# Minibinder design against a Vibrio phage tail tape measure protein

The starting design is a 64-residue minibinder that lays its second and third helices against a helical surface of the target, a phage tail tape measure protein from Vibrio (the sequence may cover just one domain).

Target: MSKKLTLNEYIHILLIDKNLNGVSVTSLRDELLKLTHNYGNAPKARKFVYRQLLRLEKQGLLSTTGTGRDKTYHKTDRFHELQLVLESENNLPTKTFRRRVLEDSVLDELMHEKARCSAELEFAVAGIDEYRSLAKKLPTFESELLAKSELARERSVQYTVKLEALIYAIELNQNGAAKC

Starting design: MPSLRELLRALSEIFGIPTDEDFEDMSPEQVRRYARRIARAVARSDDPEGVRLFSFLLLALPDR

Folding the sequences together gives this model.
């Protein structure tokens, strides 16, 4: 019937560029929120996603399995057929926009991981000192507290290595984005 | 491998962290507390070389 696959620009990124399949309303909503908040908070974004999935199901582009919260949406042969047509008609400005959104999403995720890693590093290093101080105050438990201090030191090394890796990954992502 | 004191001095210069003590005179407890101050700077850093050097400091911390 339809000769053309018409998708919202963010739904295109999720279903085509990220090649998501077998998604629930909530899982696709969570992926949408990683890309944009243009459709509001979690409840509003869920309504938007549901309407997009329902439209595609009614067009025969998605099929469903399961019920309720377990309901998942799957690409049909018709979806794949029209995707090939769409890809042959690809437009450079639209493709550039979608690529940029994906690159910004990756950077945001790396920055979030770096911030979490940084907090964990500070906590672990503080533990080295705190457990040793406590061991001096509580000689009865000295062995156990020194073991905790040593574990904190080991964790501190692990988080420092992870932090270095995340700094490098962020640098690669920014340089790769410039070249693309 | 740089000594503990060389690592402290280098990291102090990289991150601009003041101290009232000569690094040679620091007790193990003072070293660990100074390392906590360095860790705060490392956590905010985008400098992988300084971060790498901090990992060596963690391995050189006194066992006392």
């Amino acid at each position: 019937m339809s000769k053309k696959l018409t998708l919202n620009e963010y739904i295109h990124i999720l279903l085509i560029d990220k090649n998501l399949n077998g998604v629930s309303v909530t899982s696709l909503r969570d992926e949408l929120l990683k890309l944009t908040h243009n459709y509001g908070n979690a409840p509003k974004a869920r309504k938007f996603v549901y309407r997009q999935l329902l439209r595609l199901e009614k067009q025969g582009l998605l099929s469903t399995t399961g019920t309720g919260r377990d309901k998942t949406y799957h690409k049909t042969d018709r979806f794949h057929e029209l995707q090939l047509v769409l890809e042959s008609e690809n437009n450079l400005p639209t493709k550039t926009f979608r690529r940029r959104v994906l690159e910004d999403s990756v950077l945001d995720e790396l920055m979030h991981e770096k911030a979490r890693c940084s907090a964990e590093l500070e906590f672990a290093v503080a533990g080295i000192d705190e457990y040793r101080s406590l061991a001096k105050k509580l000689p009865t438990f000295e062995s156990e507290l020194l073991a905790k201090s040593e574990l904190a030191r080991e964790r501190s090394v692990q988080y420092t290595v992870k932090l270095e890796a995340l700094i490098y990954a962020i640098e690669l992502n920014q340089n790769g984005a410039a070249k693309c | 491998m740089p000594s503990l004191r060389e690592l402290l001095r280098a990291l102090s210069e990289i991150f601009g962290i003041p101290t009232d003590e000569d690094f040679e005179d620091m007790s193990p407890e003072q070293v660990r507390r100074y390392a906590r101050r360095i860790a705060r700077a490392v956590a905010r850093s985008d400098d992988p070389e300084g971060v790498r050097l901090f990992s060596f400091l963690l391995l050189a911390l006194p066992d006392r």

Binder helix 2 runs along the target from S118 to K136, a stretch that includes acidic E122, D129 and E130. Helix 3 sets mostly nonpolar side chains against target V125, V157, T160, L163 and I167. All structures and binding effects here are computed predictions, not laboratory measurements.

1. E29T edits binder helix 2, where the glutamate forms a salt bridge with target K136. The predicted result for binding is parity with the running best, still the starting design. The threonine hydrogen-bonds to K136, which may make up for the lost charge pair. The edit is not kept.

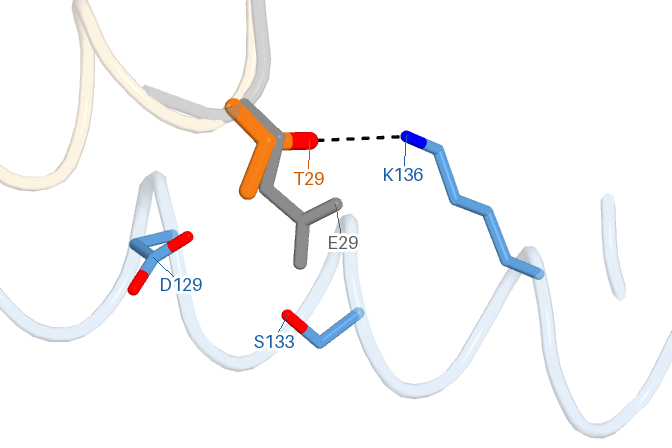
E29T near target D129, S133 and K136, with the old side chain gray, the new one orange and target residues blue. These views use one predicted model apiece and draw its polar contacts as dashes; the discussion ignores those that don't recur across predictions.

2. R33E reverses the charge of a helix 2 arginine that only grazes target D129. Once it is made, the modelled interaction is undermined. The glutamate sits close to D129, so repulsion probably replaces a mild attraction. R33 stays.

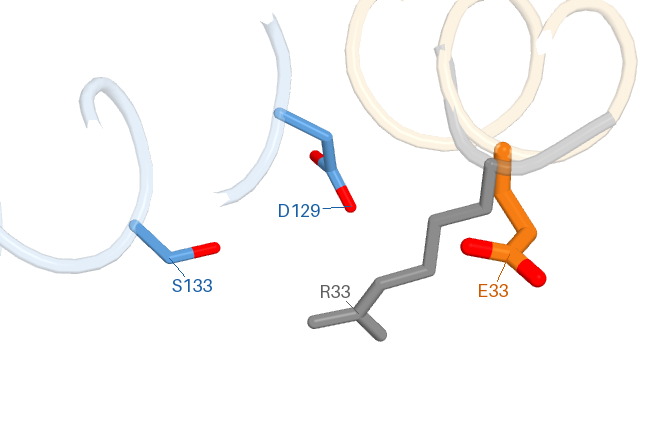
R33E with target D129 and S133.

3. A35Y replaces a helix 2 alanine in faint contact with target V125. The predicted affinity trails that of the running best by a wide margin. The tyrosine packs against V125, but binder R36 loses its hold there. Binder R44 gains a salt bridge to target E122, while binder D63 comes close to like-charged target E150. The ring may be shifting the binder out of its fit, and the edit is dropped.

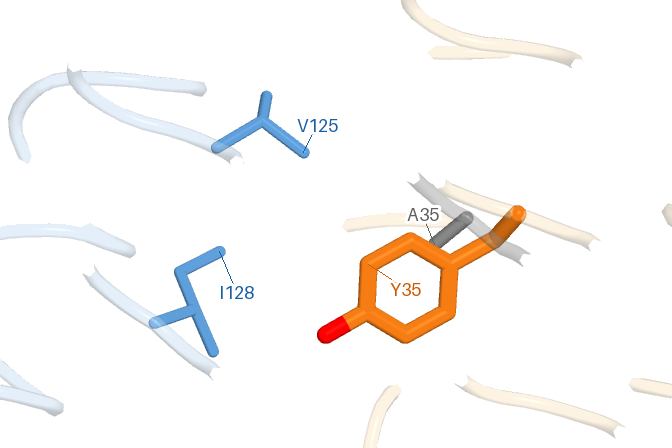
A35Y with target V125 and I128.

4. S55G removes a helix 3 side chain that rests on target T160. We'd expect binding to be stronger than the running best's. The glycine hardly reaches T160, but helix 2 adjusts: R40 gains a salt bridge to target E122 and R36 packs against target E130, while R32 loses its packing on D129 and R36 its packing on V125. Glycine usually costs helix stability, so the benefit may come from room for the binder to settle differently. This variant becomes the running best.

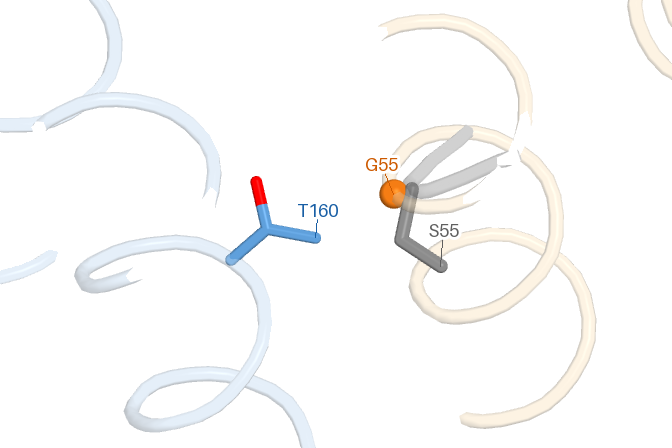
S55G with target T160.

5. R32E changes a helix 2 arginine that lies against target I128 and R132, despite sharing the latter's charge. In the prediction, it seems to hurt binding badly. The glutamate keeps that packing and forms a salt bridge with R132, but sits near acidic D129. In the binder's tail, L61 leaves I128, and D63 trades its backbone hydrogen bond to R132 for a salt bridge with target R153. The new repulsion and rearranged tail may outweigh the new charge pairs. R32 stays.

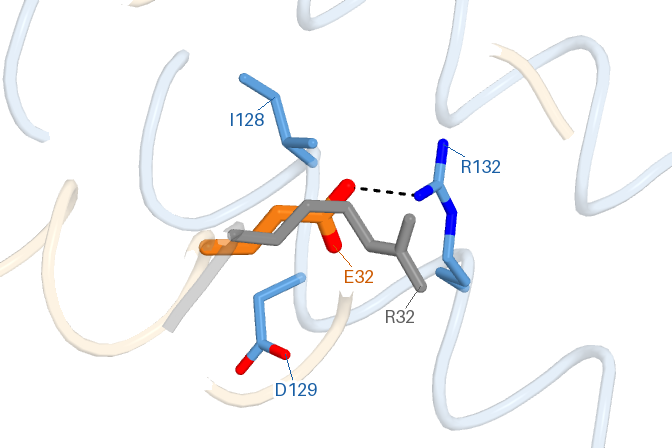
R32E with target I128, D129 and R132.

6. P48T replaces a proline early in helix 3 that packs against target I167. Computed binding comes out about level with the running best. The threonine keeps I167 and also touches target E164, suggesting that either compact side chain will serve. The edit is not carried forward.

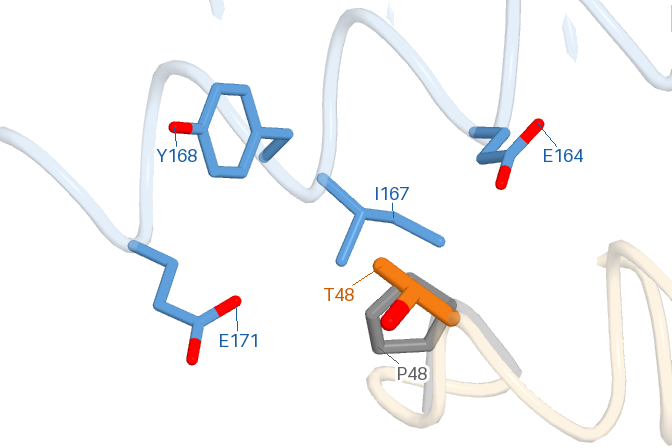
P48T with target E164, I167, Y168 and E171.

7. L58Y edits a helix 3 leucine that contacts target S156 and V157 and makes a backbone hydrogen bond with R153. With this edit, the predicted interaction is severely weakened. The variant has no reliable placement on the target, so its contacts cannot be read. A long, rigid ring may not fit the space leucine fills. L58 stays.

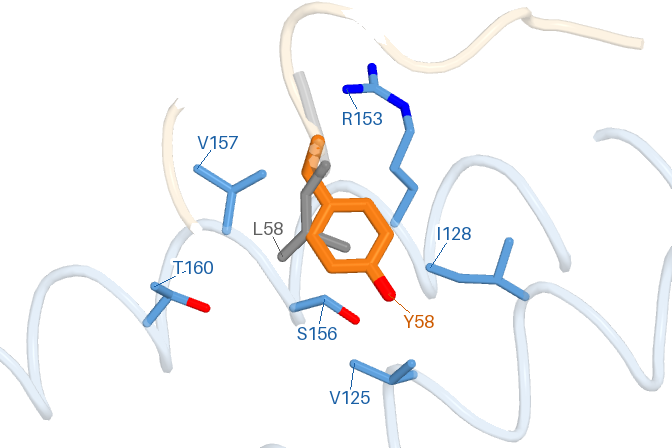
L58Y laid onto the earlier design's pose, with target V125, I128, R153, S156, V157 and T160.

8. V42M changes a helix 2 valine at the edge of contact with target L121 and L163. The modelled affinity falls far short of the running best's. No convincing complex emerges. The longer methionine could crowd the target or the binder's own helices, though there are no contacts to confirm this. The edit is discarded.

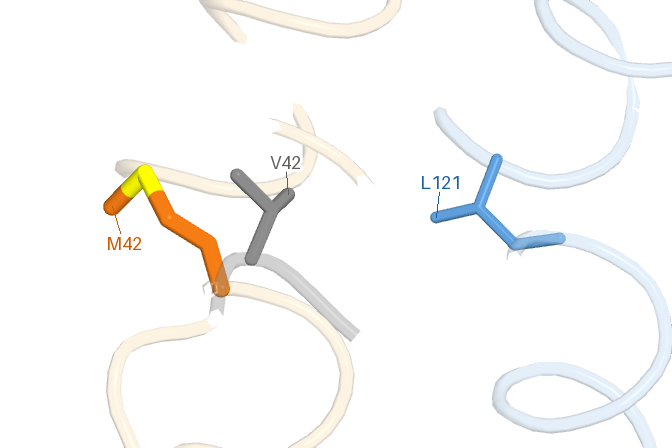
V42M laid onto the earlier design's pose, with target L121.

9. A43R replaces a helix 2 alanine that packs against target S118 and E122, with a backbone hydrogen bond to S118. We'd expect this variant to bind more strongly than the running best. The arginine lies along S118, A119 and E122 and forms a salt bridge with E122, which likely accounts for much of the gain. Binder R32 and R36 recover their packing on D129 and V125, respectively, and A39 reaches E122, although L58 leaves V157. S55G/A43R becomes the running best.

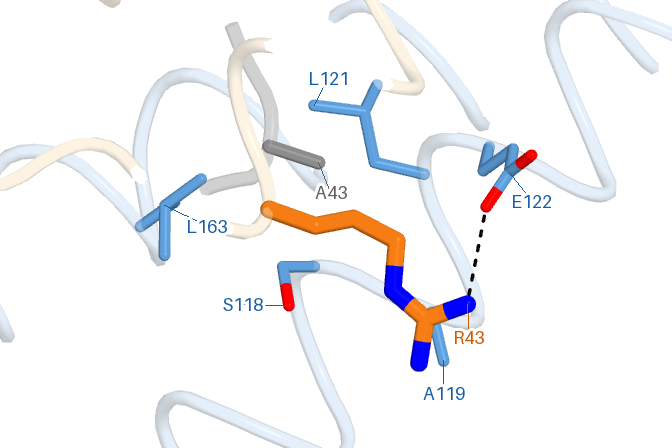
A43R with target S118, A119, L121, E122 and L163.

10. E29T is now made in S55G/A43R, where the glutamate only brushes target D129 and S133. It seems not to matter for predicted binding. The threonine again hydrogen-bonds to target K136. Similar results in both backgrounds suggest that this end of helix 2 contributes little. E29 stays.

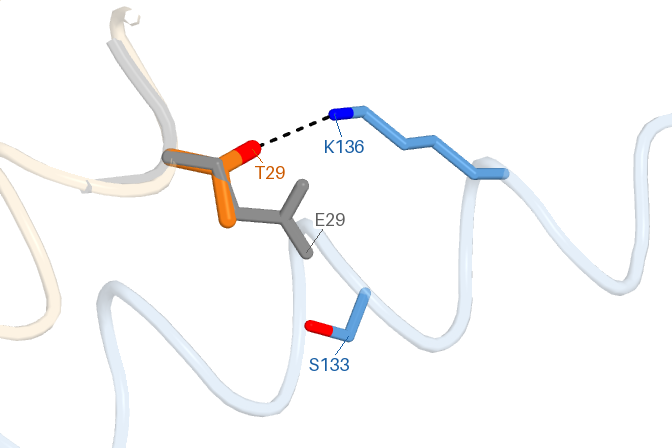
E29T with target S133 and K136.

11. R52I edits a helix 3 arginine that rests on target E164. The computed result is a large loss relative to the running best. Isoleucine packs against E164 too, so the contacts alone don't explain it. Losing a positive charge beside the glutamate is a plausible cause, although their original salt bridge is already absent in the running best. The edit is dropped.

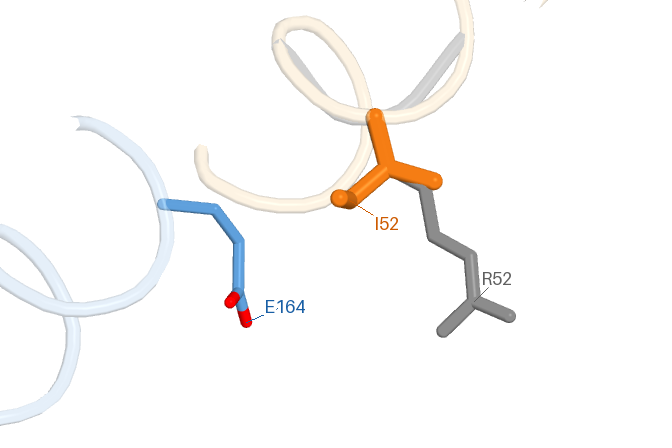
R52I with target E164.

12. V42W returns to the helix 2 valine that lightly touches target L121 and L163. Once it is made, the modelled interaction is badly undermined, and the binder cannot be placed with confidence. Methionine and tryptophan are both nonpolar and larger than valine, so size is their likely shared problem. V42 stays.

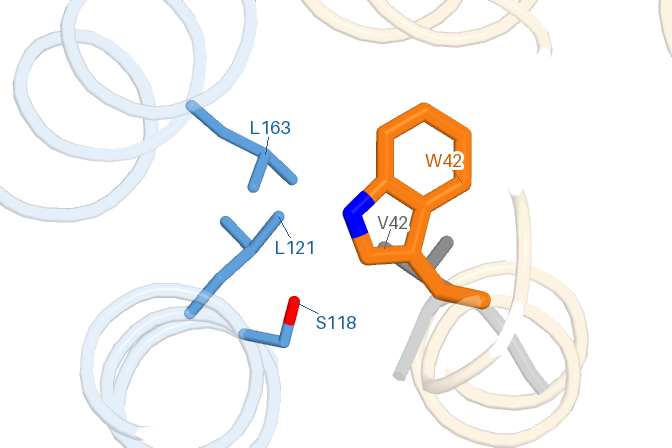
V42W with target S118, L121 and L163.

13. L59P replaces a leucine late in helix 3 that packs against target V157. Its predicted affinity is far below the running best's. The model yields no dependable bound arrangement. Proline lacks the backbone NH that a helix needs here, so it may distort the helix as well as remove leucine's nonpolar contact. The edit is discarded.

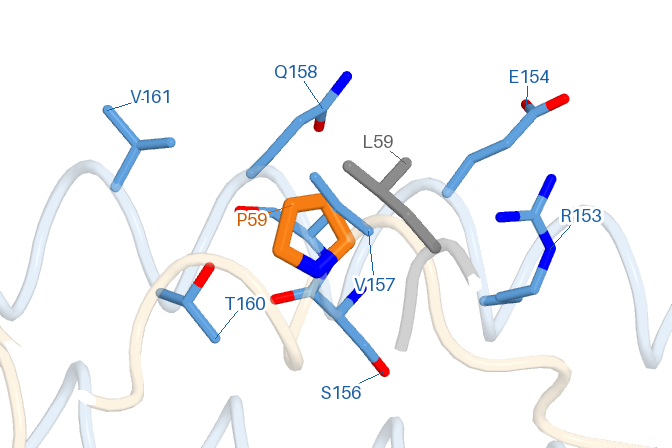
L59P laid onto the earlier design's pose, with target R153, E154, S156, V157, Q158, T160 and V161.

14. R36Y changes a helix 2 arginine that lies across target V125, A126, D129 and E130 and forms salt bridges with the acidic pair. We'd expect binding to be much weaker than the running best's. The variant's position on the target is uncertain. Tyrosine has no positive charge to offer D129 and E130, which probably matters, as may its bulk. R36 stays.

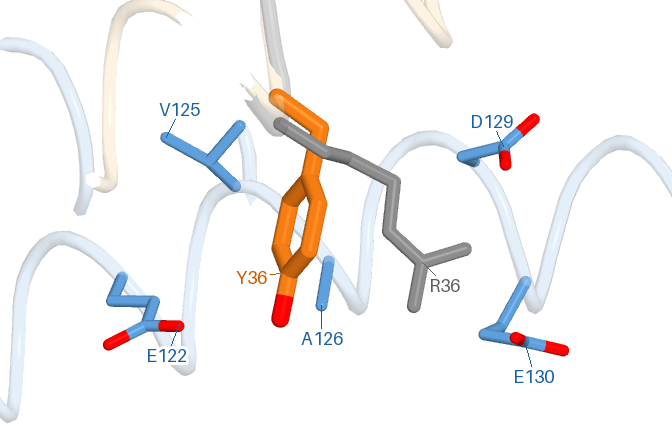
R36Y laid onto the earlier design's pose, with target E122, V125, A126, D129 and E130.

15. F54V replaces a helix 3 phenylalanine seated on target L121 and V125. It seems to hurt predicted binding greatly, and no trustworthy pose results. Valine is probably too short to cover this nonpolar patch, and it is also less favorable in a helix. F54 stays.

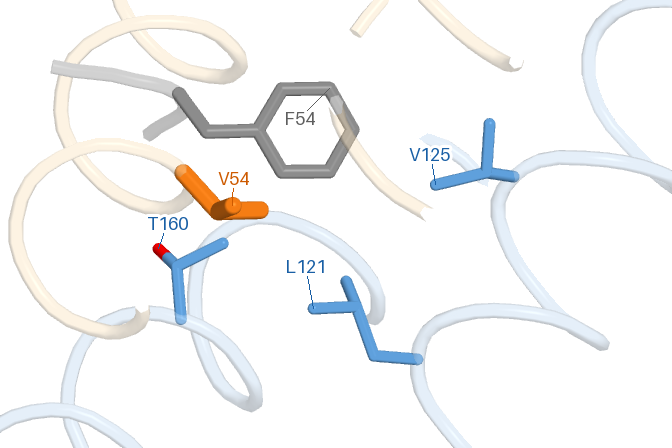
F54V laid onto the earlier design's pose, with target L121, V125 and T160.

The best design overall is S55G/A43R. It has a confidently modelled interface and is predicted to bind far better than the starting design.

Final design: MPSLRELLRALSEIFGIPTDEDFEDMSPEQVRRYARRIARAVRRSDDPEGVRLFGFLLLALPDR

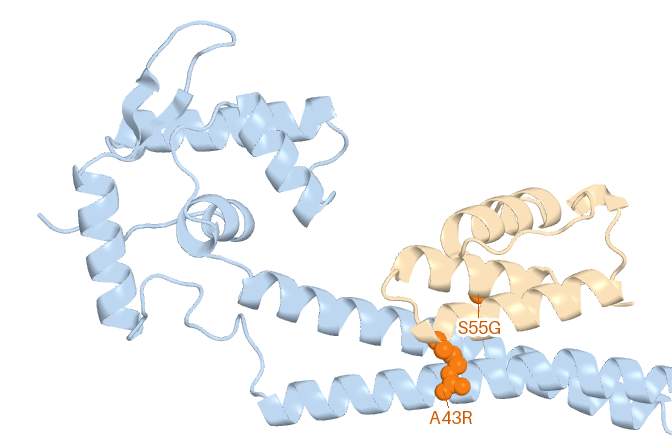
The whole final complex, with the target pale blue, the binder pale orange and side chains that differ from the start shown as orange spheres.

The predictions favor a binder with arginines facing the target's acidic residues: R43 at E122, R36 at D129 and E130, R32 at D129, and R52 at E164. Beside these, they favor closely fitted nonpolar side chains, with binder F54 over target L121 and V125, L58 against V125 and S156, and L59 on V157. Binder V51 also covers target T160 and L163, though it goes untested. Small residues suit binder positions 35, 42 and 55, with glycine preferred to serine at 55, while 29 and 48 tolerate threonine.

The predictions disfavor acidic residues at binder positions 32 and 33, near target D129, and uncharged replacements for R36 or R52. They also argue against extra bulk at 35, 42 or 58, a short side chain at 54, and proline at 59.